# Side-chain preferences of a minibinder against a PemK/MazF family toxin

A protein surface that mixes exposed nonpolar side chains with lysine and arginine poses a chemical problem: a binder has to cover the greasy groups without leaving charges or backbone amides buried and unpaired. The site examined here, on a type II toxin-antitoxin system PemK/MazF family toxin from Lactobacillales, was of this kind. The binder was a 79-residue, three-helix miniprotein.

Target sequence: MVAIGEAYLGKVSFVDGFKPLYSRPYLVIEMLPSGVCILNVSSSKGKESKLLLATNYELKQYNPPFVKPSFVKLDSKKFISFEELQTLKLLSNGKKLNSSDLNNILRKTKSFSF

Starting binder sequence: MSAEEETELEKRLLAELQSLKNKAEAVGDDEEKAAKLEKEYLPVLEELLEFYKKNGMVEQAKYAERKVEFYKQDIKDNE

Computed backbone of the complex, before any changes:
């Protein structure tokens, strides 16, 4: 069973089924009847200036489910089907992002979902 | 450019794209190195697109153009 706050690793298709060249982590933020909505997650290393952007939320307690200091891109919301989700690898045995960071993300992402 | 030279150019570009793809897969957990290889992938793909446009290869050009737009967006999303 999929839950909000779980993280997955993989190559999510965007347009026309094309996939990125490398795997990256994603955070599940919304459950829908046919799938989930996810946000992109990036490592903070080497990208510290990007943490100044209001669209980037720095995780206070990234582990679990992420293994490196990370930020979430609040403006990267996209839907994927449960079928596509099953092609991704669940991180940290399904351990969820802490509720403080998660609640902040859920609240803030609404400002960048238009 | 001769027809044989154009055929060799296409082959070289496709081989370079495949080489970059293989390298990105082989890097494993080094996201920074893999992302750099993706950034190197885009200009090669753009060169292939221009080759297809120049040679009137309409369907290959349409496909390459969609791929170019995808990688531009993916690079932007992960910068």
């Amino acid at each position: 069973m999929v839950a909000i706050g779980e993280a997955y690793l993989g190559k999510v298709s965007f347009v026309d089924g094309f996939k990125p060249l490398y795997s990256r982590p994603y955070l599940v933020i919304e459950m829908l009847p046919s799938g989930v909505c996810i946000l992109n997650v990036s490592s903070s290393k080497g990208k510290e200036s990007k943490l100044l952007l209001a669209t980037n939320y720095e995780l206070k307690q990234y582990n679990p489910p992420f293994v490196k200091p990370s930020f979430v891109k609040l403006d990267s919301k996209k839907f994927i089907s449960f079928e596509e989700l099953q092609t991704l690898k669940l991180l940290s045995n399904g351990k969820k992002l802490n509720s403080s960071d998660l609640n902040n993300i859920l609240r803030k992402t609404k400002s960048f979902s238009f | 450019m001769s027809a044989e030279e154009e055929t060799e150019l296409e082959k070289r570009l496709l081989a370079e794209l495949q080489s970059l793809k293989n390298k990105a897969e082989a890097v494993g957990d080094d996201e920074e190195k893999a992302a750099k290889l993706e950034k190197e992938y885009l200009p090669v793909l753009e060169e292939l697109l221009e080759f297809y446009k120049k040679n009137g290869m309409v369907e290959q050009a349409k496909y390459a153009e969609r791929k170019v737009e995808f990688y531009k967006q993916d690079i932007k999303d992960n910068e």

All structures were computed, and the effect of each mutation was judged from the predicted complex, with nothing measured experimentally. Each mutant was made from, and compared with, the best binder up to that point, termed the template.

## Helices 1 to 3 around target Leu21 and Tyr22

Phenylalanine in place of Glu38, in binder helix 2, was predicted to be severely harmful. The glutamate had hydrogen-bonded to the backbone of target Leu21 while lying against Leu21 and Tyr22, and the mutant could not be placed reliably on the target. A bulky ring with no hydrogen-bond acceptor probably suited this stretch of backbone poorly.

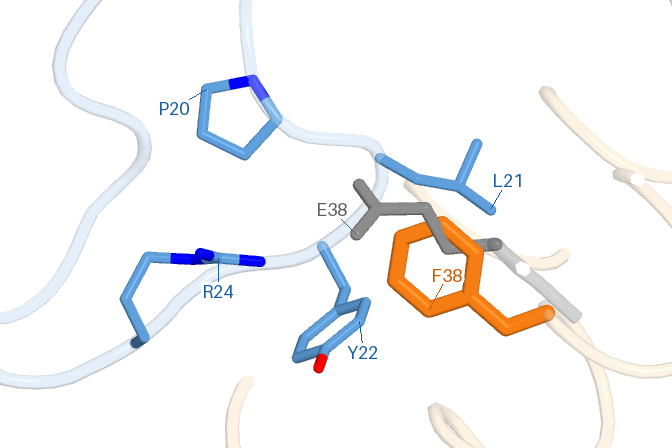
Phenylalanine (orange) in place of binder Glu38 (gray), with target Pro20, Leu21, Tyr22 and Arg24 in blue. Throughout, dashed lines are the polar contacts of just the one model drawn; the discussion ignores those that don't recur across predictions.

Threonine in place of Ala35, one turn earlier, was predicted to be harmless but brought no gain, and the template was kept. Both residues rested on target Tyr22, suggesting room for a small branched group. Elsewhere, binder Lys21 met target Leu21, and binder Asp74 lost contact with target Pro20.

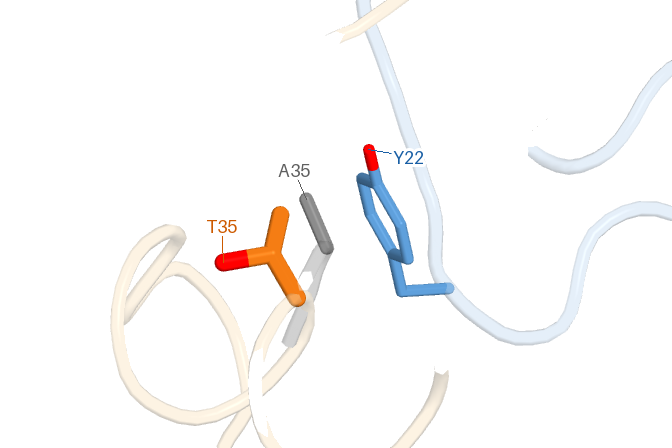
Threonine in place of binder Ala35, beside target Tyr22.

In helix 3, valine in place of Tyr71 was predicted to be harmful. The tyrosine had hydrogen-bonded to the backbone of target Lys19 and covered Pro20 and Leu21; the mutant's binding geometry was uncertain. Those contacts may have mattered in this template, or β-branched valine may have sat poorly in the helix.

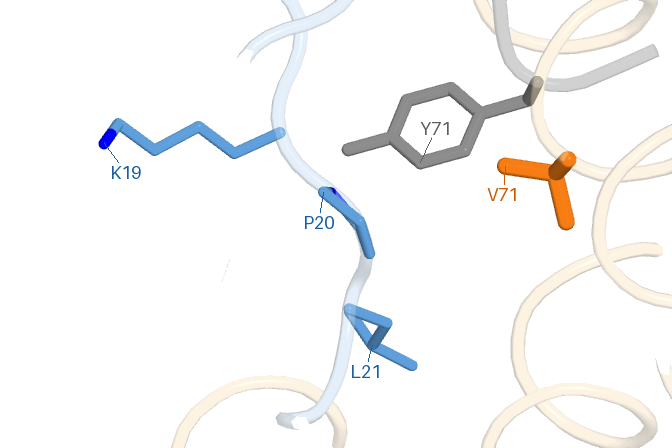
Valine in place of binder Tyr71, with target Lys19, Pro20 and Leu21.

Methionine in place of Ala24, in helix 1, was harmful in the prediction. Alanine had fitted against target Leu21, whereas the mutant gave no dependable complex, possibly because the longer side chain lacked space.

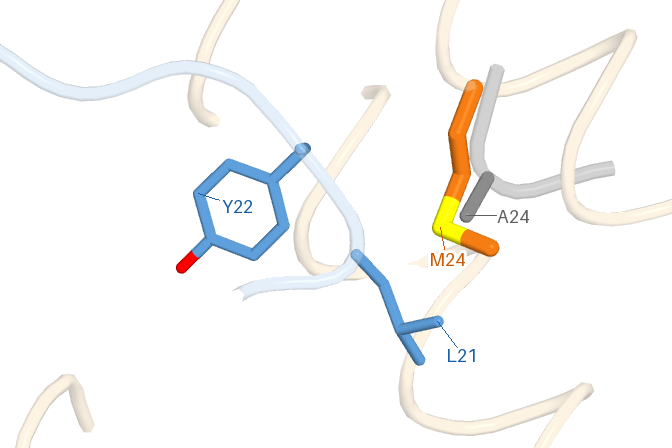
Methionine in place of binder Ala24, with target Leu21 and Tyr22.

Tryptophan in place of Ala34, in helix 2, was predicted to be very harmful. The alanine methyl group had touched target Tyr22, and with an indole there the binder had no well-defined position. Crowding between the helix and the target loop was a plausible cause.

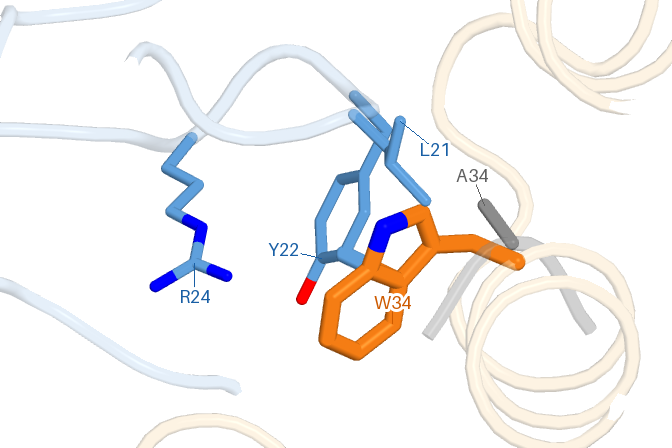
Tryptophan in place of binder Ala34, with target Leu21, Tyr22 and Arg24.

Glycine in place of Ala34 was predicted to be helpful, and this mutant became the template. Glycine only grazed target Tyr22, but binder Lys21 now reached target Leu21 and binder Asp29 reached target Leu9, while binder Tyr71 left target Leu21. Although glycine usually destabilizes helices, removing the methyl group may have let the binder settle more favorably, consistent with the tryptophan result.

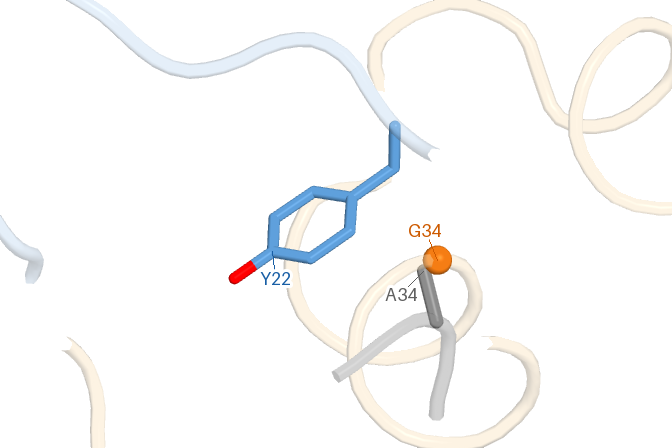
Glycine in place of binder Ala34, beside target Tyr22.

Lysine in place of Glu38 was predicted to be severely harmful. Glutamate's hydrogen bond to the target Leu21 backbone and its packing against Leu21 and Tyr22 gave way to an unreliable complex. Neither a lysine nor a phenylalanine side chain can accept that bond, which may explain both results; the positive charge may also have been unwelcome near target Arg24.

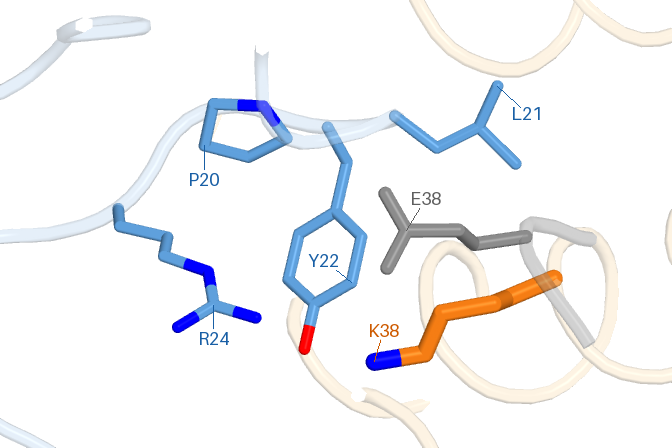
Lysine in place of binder Glu38, with target Pro20, Leu21, Tyr22 and Arg24.

## The binder loop opposite target Leu9

Tryptophan in place of Asp29, between helices 1 and 2, was predicted to be helpful and joined Gly34 in the template. Aspartate had touched only target Leu9. Tryptophan spread across Leu9, Pro25, Phe66, Val67 and Lys68, and its backbone hydrogen-bonded to Lys68. Binder Glu31 also gained contacts with target Ser42 and Ser43, and binder Tyr71 returned to target Leu21. The broad indole probably covered a largely nonpolar patch that a short carboxylate could not.

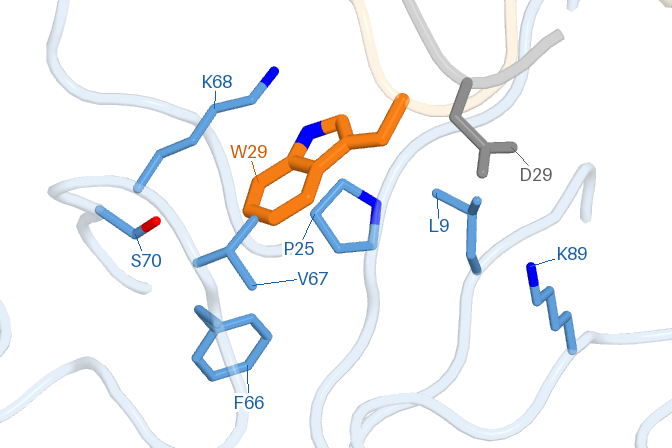
Tryptophan in place of binder Asp29, with target residues including Leu9, Pro25, Phe66, Val67 and Lys68.

## The target-facing side of helix 3

Near the end of helix 3, tryptophan in place of Asp77 was predicted to be neutral and was not retained. The aspartate's backbone had hydrogen-bonded to target Lys50 and Lys73, whereas tryptophan leaned on Lys73. The new packing may have roughly offset the lost bonds.

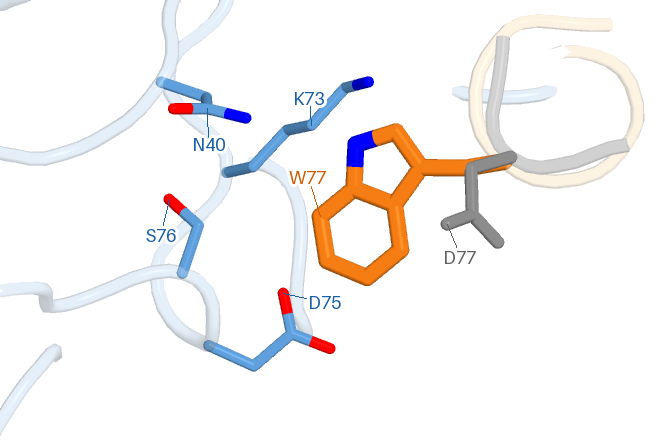
Tryptophan in place of binder Asp77, with target Asn40, Lys73, Asp75 and Ser76.

Glycine in place of Tyr71 was predicted to be harmless, without displacing the template. The hydrogen bond to target Lys19 and the packing against Pro20 and Leu21 disappeared. Binder Ala35 also left target Tyr22, and binder Glu38 and Asn78 lost their hydrogen bonds to target Leu21 and Lys47, respectively; only a contact between binder Trp29 and target Ser43 was added. The contacts did not explain this tolerance. Trp29 may have supplied support that the valine mutant lacked, but the templates differed, so the two replacements could not be compared directly.

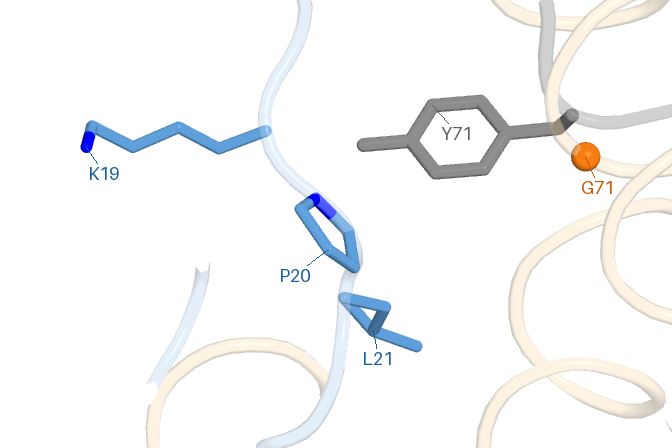
Glycine in place of binder Tyr71, with target Lys19, Pro20 and Leu21.

With lysine in place of Arg66, the predicted effect was neutral, and arginine stayed. Both lay against target Phe18, but only arginine formed a salt bridge with target Asp16, which therefore appeared to contribute little.

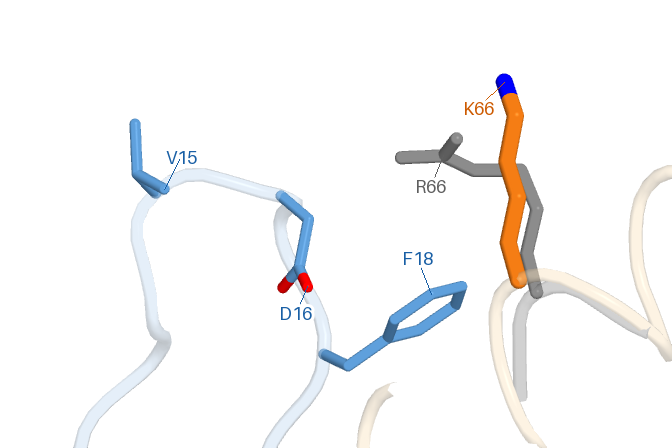
Lysine in place of binder Arg66, with target Val15, Asp16 and Phe18.

## Helix 1 beside target Leu21

Methionine in place of Leu20 was predicted to be harmless and left the template unchanged. Leucine had only skimmed target Leu21, and methionine made no persistent target contact, so little was apparently at stake.

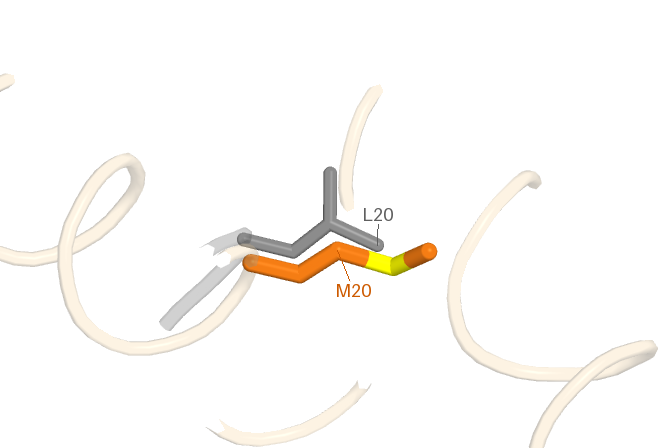
Methionine in place of binder Leu20, with no target residue near enough to be drawn.

Alanine in place of Lys21 was predicted to be helpful and was carried forward with Trp29 and Gly34. Lysine had pressed against target Leu21, which alanine scarcely reached. Binder Ala24 gained contact with target Tyr22, while the backbone of binder Asp77 lost its bond to target Lys73. Removing a long, positive side chain may have eased the approach of helix 1 to this lysine-rich surface.

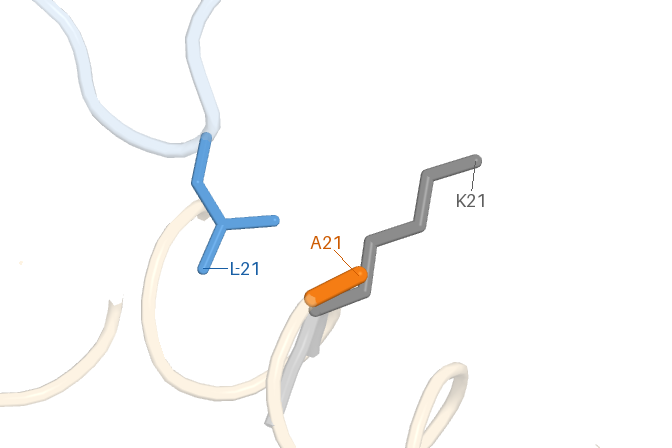
Alanine in place of binder Lys21, beside target Leu21.

## Positions facing target Lys50, Leu9 and Leu21

The prediction for phenylalanine in place of Lys76, in helix 3, was neutral, and the mutation was not kept. Lysine had made marginal contact with target Lys50, and the ring found no lasting partner on the target.

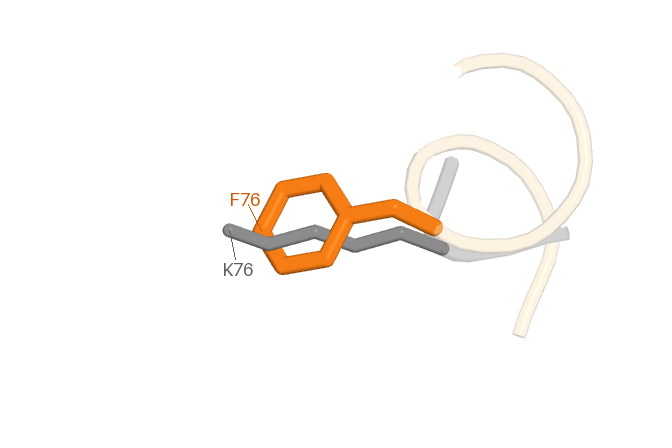
Phenylalanine in place of binder Lys76, with no target residue close enough to be shown.

In the binder loop, glutamate in place of Trp29 was predicted to be harmful. Glutamate retained target Leu9 and formed a salt bridge with Lys89, but gave up Pro25, Phe66, Val67 and Lys68, including the backbone hydrogen bond. Binder Ala24 lost target Tyr22, while binder Asp77 regained its bond to target Lys73. As with aspartate, an acidic side chain seemed a poor substitute for broad nonpolar coverage.

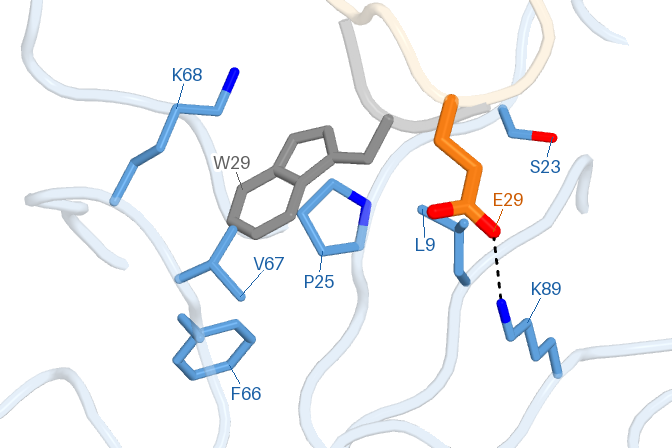
Glutamate in place of binder Trp29, with target residues including Leu9, Pro25, Phe66, Lys68 and Lys89.

Tryptophan in place of Tyr41, in helix 2, was predicted to be harmless but was not adopted. Either ring rested on target Leu21. Binder Trp29, Phe70 and Tyr71 gained contacts with target Leu91, Asp16 and Phe14, respectively, while Trp29 lost its packing and hydrogen bond with target Lys68 and binder Ala24 left target Tyr22. These shifts may have cancelled out.

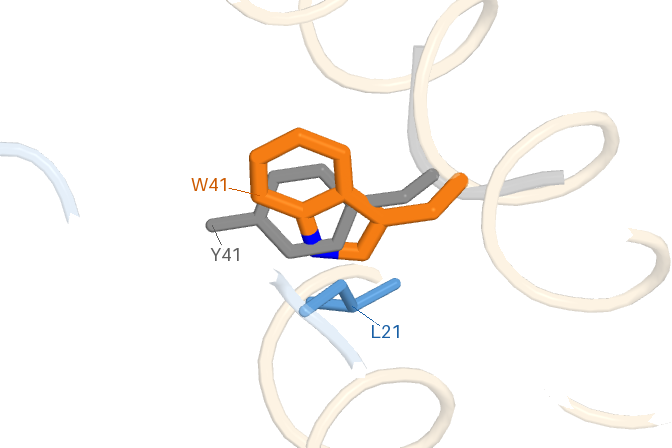
Tryptophan in place of binder Tyr41, beside target Leu21.

## The interface as a whole

The best design combined alanine in place of Lys21, tryptophan in place of Asp29 and glycine in place of Ala34. It ranked far above the starting binder, and its interface was predicted with confidence.

Final binder sequence: MSAEEETELEKRLLAELQSLANKAEAVGWDEEKGAKLEKEYLPVLEELLEFYKKNGMVEQAKYAERKVEFYKQDIKDNE

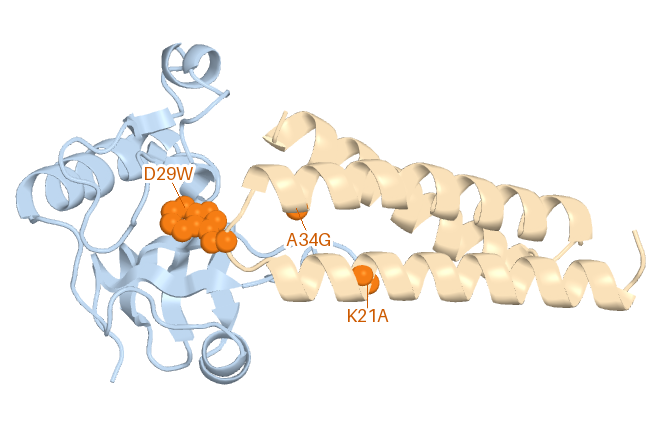
The final complex, with the target pale blue, the binder pale orange and the side chains that differ from the start as orange spheres.

The predictions favored a large aromatic residue at binder position 29, covering target Leu9, Pro25, Phe66 and Val67, and glutamate at 38, facing the target Leu21 backbone. Around target Leu21 and Tyr22 they favored small binder residues: alanine at 21 and 24, and glycine at 34. Binder Tyr63, Lys67 and Phe70 covered target Phe18, although their importance was untested. Positions 20, 35, 41, 66, 76 and 77 each tolerated the one replacement tried, and position 71 tolerated glycine in a template containing Trp29 and Gly34. The predictions argued against bulk at 24 or 34, acidic residues at 29, phenylalanine or lysine at 38 and, at least in the starting binder, valine at 71.